Designing a minibinder against an M24 family metallopeptidase

The target was an M24 family metallopeptidase from Alphaproteobacteria, possibly a single domain of the full protein.

Target sequence: MTEARPGFGAGEYARRWEALQARMAAAKQDALYAATDHALTELRPGMTAQGAHRLLTDSLRTHGATPCGGRLGHGLGVTLTEWPSCTNRDTTVLRENMVLTLEPGVEIAPGKIMVHEENIVLRADGPELLSPRAPCDLPEIEI

Starting binder: MKIRVRLNPTEKRNFKERGITPVLIEYEPISPDRVALRLRLHDKRRKRTVNVILYIPREDVEIV

A model of the two together, with the target as the first chain:
């Protein structure tokens, strides 16, 4: 049992609680970056969709985050949208030049789920990112 | 379209402390009580731009 620090008033306890929660949310966001980076490094043709799912979930758990959602990626096709499905059950073998979405997700706060999404082309030696343009002049949302 | 997302103070602090500038790409109602926000986040600390989907209660979003 950790003792409270001397001199804390009620407002300071609330501020410290909020700061702790902010650090926990930041760690979950860092875990999403790490899981995506792990998959971008390790994914190869010949792995299955469930193998891709495992790469993402293992990385999230290693970084102290619980995966949210059963599908953490899927294929993108002109006529076959969202197949194959990166779940713990889809044994579809991923082939060279498939276009895929990697979308690991975690619950960052009660009722709020954040998903990091990266679109790739699966090349012989690993994923090639479909790079977005640098969008530094786009409008902001109000938060 | 302009939207306002109701974040608690801890979520706002996380965005500010990381220098994250969100840009709204798409608002998608997925059910009567939930929405998906497609965002592009510029994370200045990591020097990365990432595509993000934020699934939140509809009550936490206000269309301005």

All structures and binding changes described here came from a model's predictions for each variant, and none was measured.

The first design made the mutation Pro9Gly, at a loop residue just before the binder's helix that rested against target Glu18. Predicted binding was much stronger, and this design became the parent, the one on which further mutations were made. Glycine had no steady target contact, but binder Arg4 and Arg6 gained salt bridges to target Glu140 and Glu142, while Ile3 lost its contacts. A more flexible loop may have let the binder's N-terminal segment settle differently.

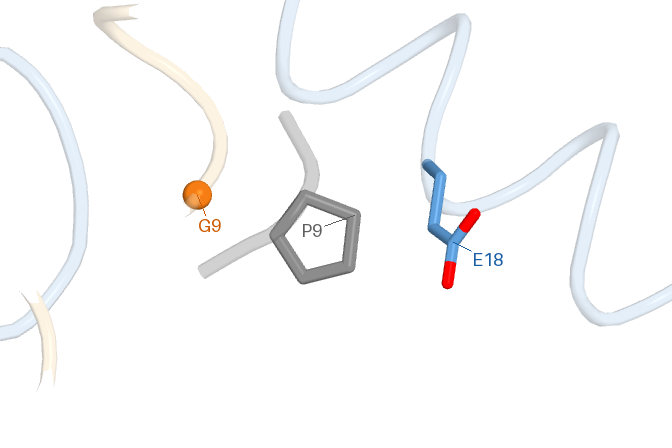
Pro9Gly near target Glu18, with the old side chain gray, the new one orange and target residues blue. In every panel, a dashed line is a polar contact in that particular model; the text follows the consensus of the predictions, so the two can differ.

Ile53Tyr changed a residue in the binder's fourth strand whose backbone hydrogen-bonded to target Val115. The predicted effect was strongly negative. The model could no longer place the binder with confidence. Tyrosine can make the same backbone bond, so its bulk may have been the problem where the binder and target strands paired.

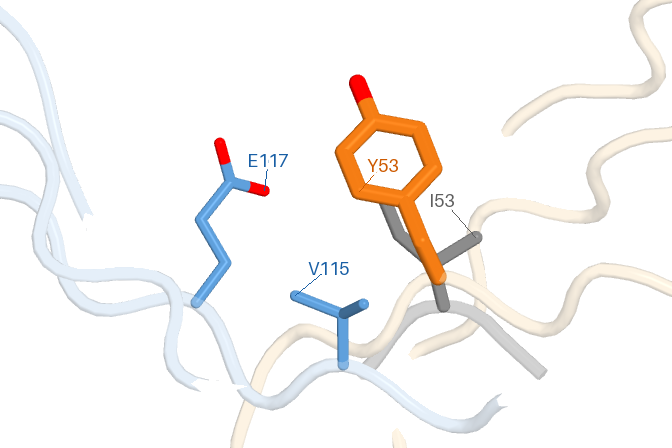
Ile53Tyr with target Val115 and Glu117.

Next came Ile20Leu, at a second-strand position that only grazed target Gln29. This was predicted to weaken binding considerably. Leucine brushed target Gln29 and Tyr33, and binder Arg4 stopped packing against target Glu140. Such small shifts did not explain so large a drop.

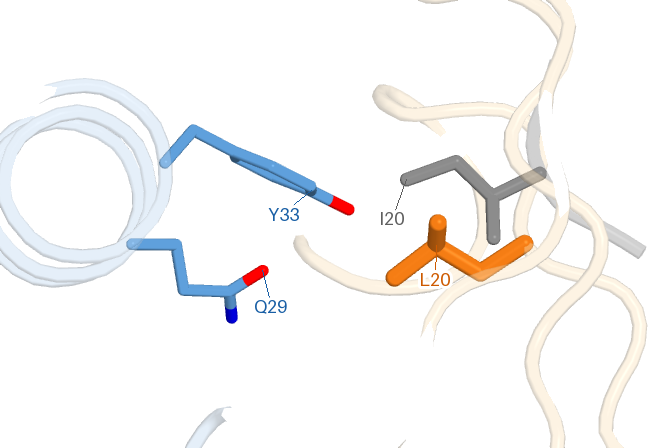
Ile20Leu with target Gln29 and Tyr33.

Tyr55His replaced a fourth-strand residue that made a backbone hydrogen bond to target Ile113 and lay against both Ile113 and Val115. The mutation was predicted to be very harmful. No reliable binding arrangement emerged, perhaps because the smaller, more polar histidine covered those two greasy side chains poorly.

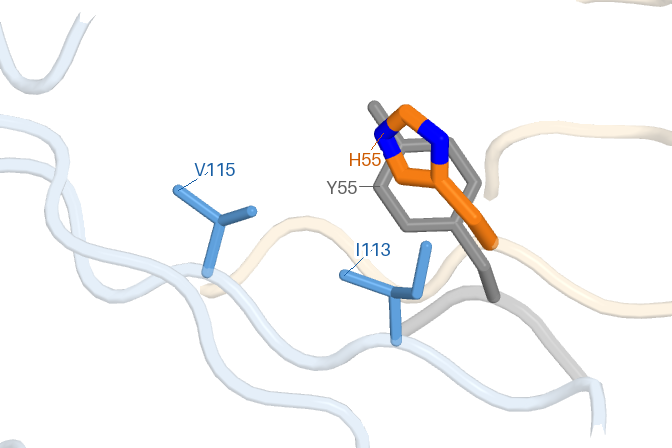
Tyr55His with target Ile113 and Val115.

In the binder's third strand, Arg34 hydrogen-bonded to the backbone of target Gly111. With Arg34Trp, predicted binding was far weaker. The binder's position became uncertain, and a rigid ring was probably a poor substitute for arginine's long, flexible reach to the target backbone.

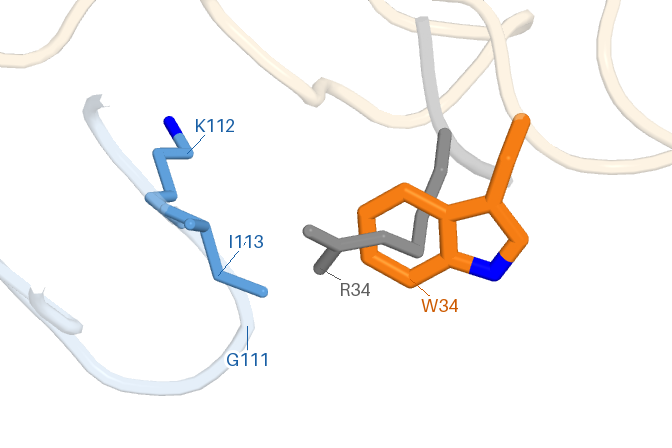
Arg34Trp with target Gly111, Lys112 and Ile113.

Lys2Arg kept the positive charge on an N-terminal loop residue that packed against target Glu140 and formed a salt bridge with it. The predicted effect was sharply negative. Arginine paired with target Glu142 instead. The switch may have misaligned this end of the binder, though one salt bridge replacing another did not account for the size of the loss.

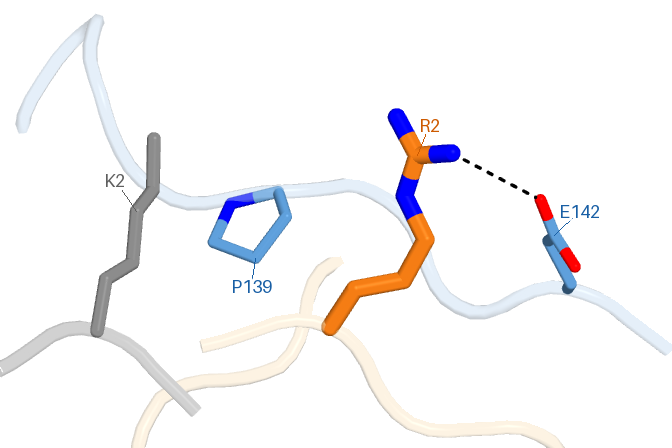
Lys2Arg with target Pro139 and Glu142, the old binder overlaid on the new pose.

Leu54Gly removed a fourth-strand side chain that sat against target Met114. It was predicted to weaken binding greatly, and the model found no convincing complex. Glycine offers no side chain for hydrophobic packing and tends to destabilize strands, so both effects could have contributed.

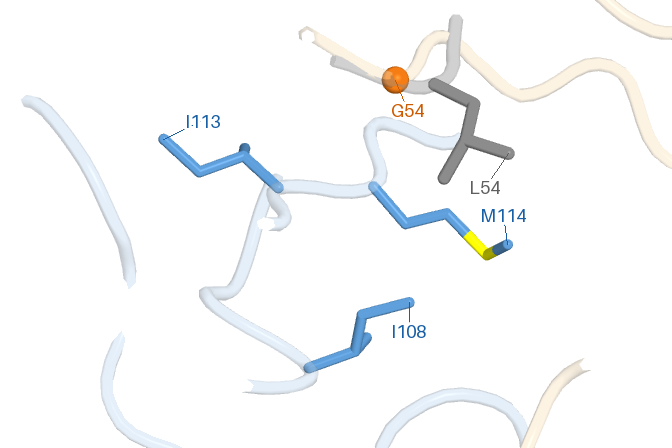
Leu54Gly overlaid on the parent's pose, with target Ile108, Ile113 and Met114.

Thr10Val swapped a hydroxyl for a methyl group at the start of the binder's helix, where threonine touched target Ala22. The mutation was predicted to be helpful and joined Pro9Gly in the parent. Valine leaned on target Gln21, binder Phe15 gained contact with target Met114, and binder Arg18 hydrogen-bonded to the backbone of target Ala26. Binder Arg4 and Leu24 lost contacts with target Glu140 and Pro139, respectively. A nonpolar side chain may have seated the helix better against the target's own helix.

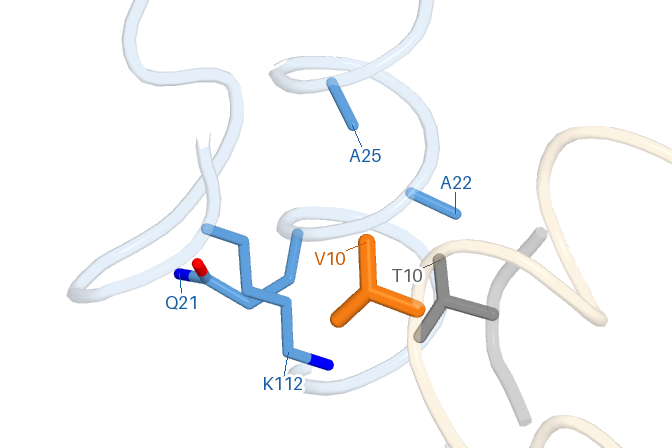
Thr10Val with target Gln21, Ala22, Ala25 and Lys112.

Arg40Met+Arg48Met removed two positive charges from the binder's strands. Arg40 lightly touched target Ala134 and Leu138, while Arg48 lay on target Tyr33 and formed a salt bridge with Asp37, despite being close to the target's like-charged Arg133. Predicted binding fell steeply. Neither methionine held a steady contact, and binder Arg18 lost its hydrogen bond to target Ala26. Losing the Arg48 interactions was a plausible cause, but the two mutations were not tested separately.

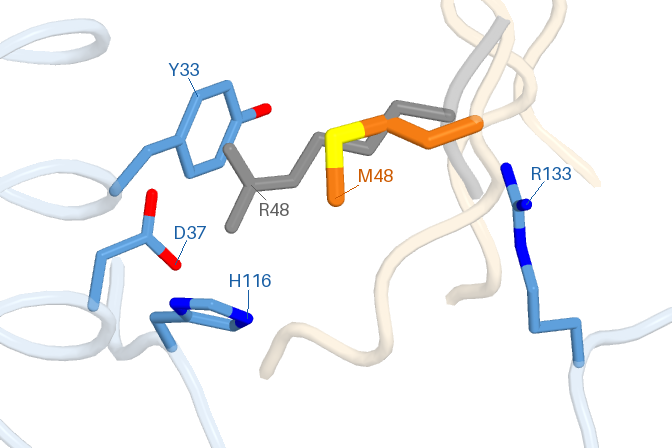
Arg48Met with target Tyr33, Asp37, His116 and Arg133.

Phe15Trp+Arg18Leu altered two residues of the binder's helix. Phe15 had touched target Met114, and Arg18 had made both the hydrogen bond to target Ala26 and a salt bridge to Asp30. The pair was predicted to be very harmful. Tryptophan still reached Met114, whereas leucine lay against target Ala22 and Arg23 and could make neither polar bond. Binder Glu11 and Asn14 lost contacts too, suggesting that one or both mutations had shifted the helix.

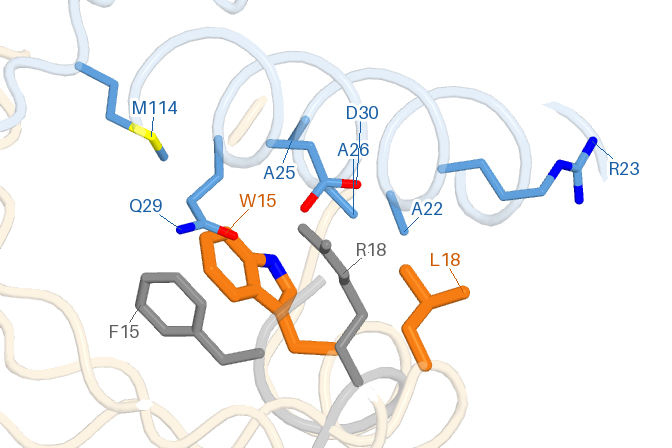
Phe15Trp+Arg18Leu with target residues including Ala22, Arg23, Ala26, Asp30 and Met114.

In Leu7Phe+Phe15Tyr, the old residues were a first-strand leucine on target Ile143 and the helix phenylalanine on target Met114. Predicted binding was much weaker. Both new rings contacted Ile143, leaving position 15 without Met114. The binder gained contacts along the target's C-terminal tail, but its Arg13 and Asn14 lost theirs with target Ala19 and Gln29. Trading helix contacts for tail contacts appeared to be a poor exchange.

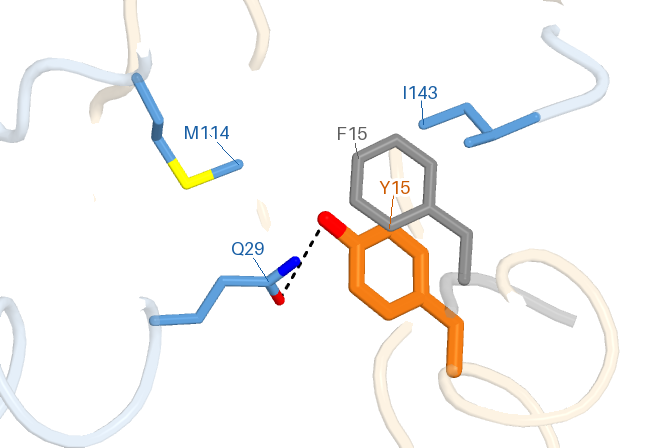
Phe15Tyr with target Gln29, Met114 and Ile143.

Asp60Leu replaced a residue in a loop near the binder's C-terminus that formed a salt bridge with target Lys112. The predicted effect was heavily negative, with no dependable placement of the binder. Leucine cannot pair with a charge, so that salt bridge may have been an important anchor.

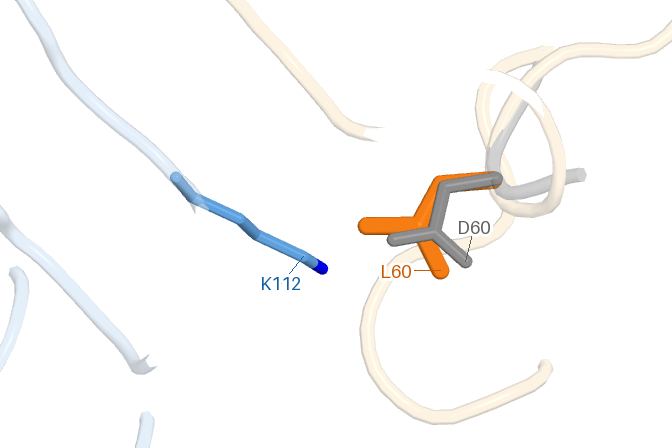
Asp60Leu overlaid on the parent's pose, with target Lys112.

His42Phe changed a third-strand residue that made only glancing contact with target Cys136. It was predicted to weaken binding substantially. Phenylalanine found no steady partner. Amid several gains and losses elsewhere, binder Arg46 lost its salt bridge to target Asp30, which hinted at an indirect effect.

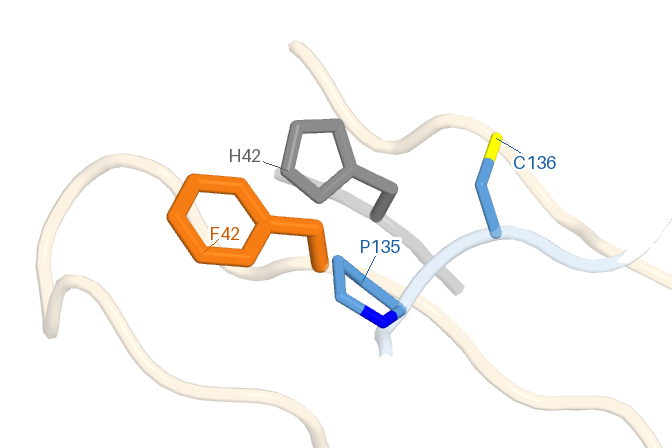
His42Phe with target Pro135 and Cys136.

Leu7Arg+Glu11Phe changed the binder leucine on target Ile143 and a helix glutamate that packed against target Lys112 and formed a salt bridge with it. Together they were predicted to be very harmful, and the model could not settle on a complex. A charge beside Ile143 or a bulky ring beside Lys112 could have been responsible.

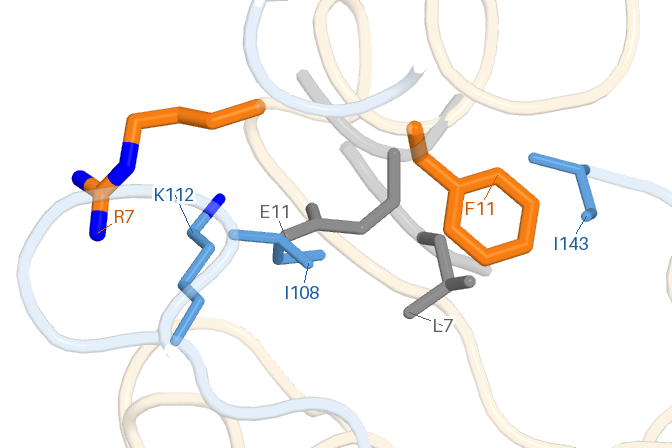
Leu7Arg+Glu11Phe overlaid on the parent's pose, with target Ile108, Lys112 and Ile143.

Glu11Ile+Asn14Phe changed that same glutamate along with a helix asparagine that touched target Ala26 and hydrogen-bonded to Gln29. Predicted binding was stronger, and both mutations entered the parent. Isoleucine kept contact with target Lys112 without the salt bridge, while phenylalanine spread across target Ala22, Ala25, Ala26, Gln29 and Ile108. Binder Val10 and Val52 also gained packing on target Glu18 and His116. The small alanines probably left a shallow nonpolar surface suited to a ring, although neither mutation could be credited alone.

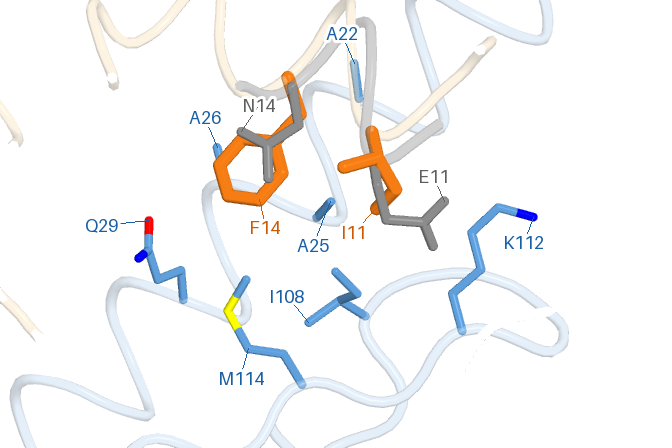
Glu11Ile+Asn14Phe with target Ala22, Ala25, Ala26, Gln29, Ile108, Lys112 and Met114.

Arg34Phe revisited the binder arginine that bonded to the backbone of target Gly111. The predicted effect was strongly negative. As with tryptophan, the binder had no well-defined placement, supporting the idea that this spot needed a long, flexible hydrogen-bond donor.

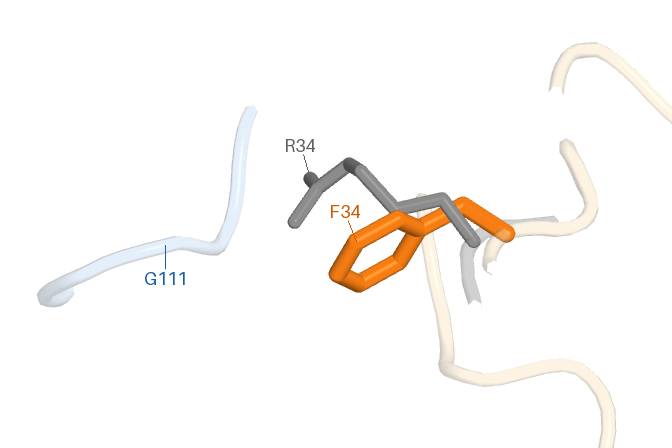
Arg34Phe overlaid on the parent's pose, with target Gly111.

Phe14Lys+Glu26His replaced the binder ring covering the target's alanine patch and a second-strand glutamate with no steady target contact. Predicted binding dropped sharply, and the model lost confidence in the complex. Putting a charge on that nonpolar patch was the likelier cause, though His26 could also have contributed.

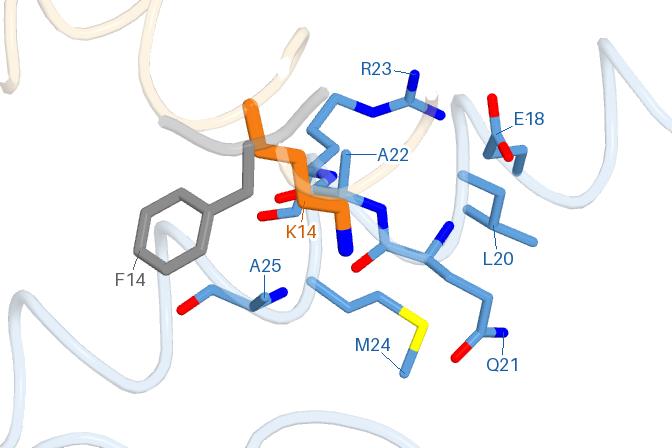
Phe14Lys overlaid on the parent's pose, with target residues including Glu18, Gln21, Ala22 and Ala25.

Val10Ile lengthened a binder helix residue that rested on target Trp17, Glu18 and Gln21. The mutation was predicted to be harmless but no improvement, so the parent kept valine. Isoleucine retained Gln21 and exchanged the other two for target Ala109 and Lys112, while binder Leu7 regained target Ile143. The site seemed to accept either branched nonpolar side chain.

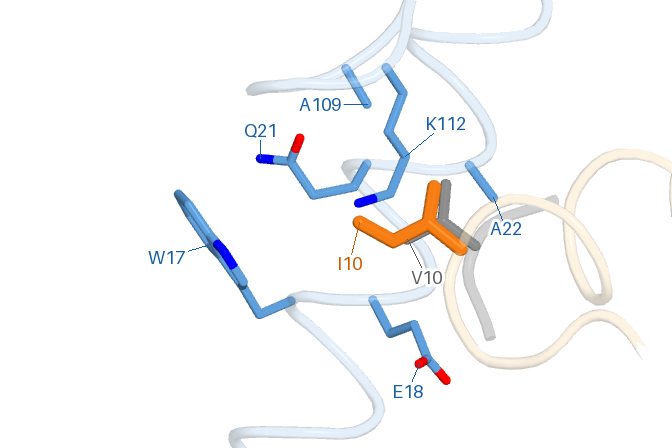
Val10Ile with target Trp17, Glu18, Gln21, Ala22, Ala109 and Lys112.

The best design was Pro9Gly+Thr10Val+Glu11Ile+Asn14Phe, with a confidently modelled interface and much stronger predicted binding than the starting binder.

Final binder: MKIRVRLNGVIKRFFKERGITPVLIEYEPISPDRVALRLRLHDKRRKRTVNVILYIPREDVEIV

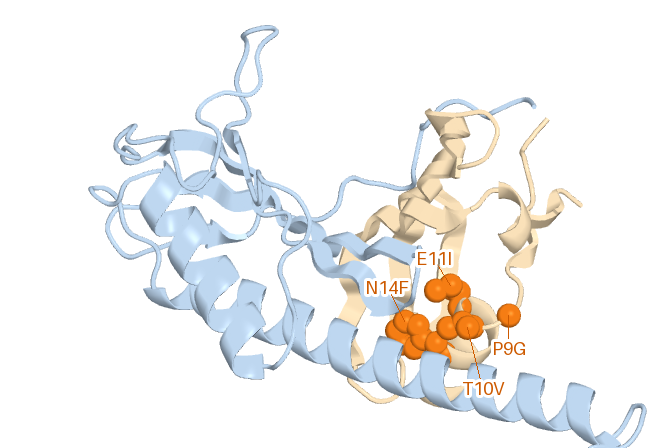
The final complex, with the target pale blue, the binder pale orange and the side chains that differ from the start as orange spheres.

The predictions favored a binder that paired a strand with target residues 113 to 117 and laid a nonpolar helix face beside it. Binder positions 51, 53 and 55 supplied the backbone hydrogen bonds, with Ile53, a hydrophobic Leu54 on target Met114, and Tyr55 over target Ile113 and Val115 each preferred to the replacement tried. For the helix, the favored combination was glycine just ahead of it at 9, valine or isoleucine at 10, isoleucine at 11, and phenylalanines at 14 and 15 facing the target's alanine patch and Met114.

Around that core, the predictions favored keeping the polar anchors: binder Arg34 to the backbone of target Gly111, Asp60 to target Lys112 and, on less direct evidence, Arg18 to target Asp30 and Arg48 to target Asp37. They argued against replacing these with nonpolar residues, adding bulk at 53, removing the side chain at 54 and, probably, placing a charge at 14. Even modest swaps at the edges, such as Lys2Arg and Ile20Leu, were predicted to be costly.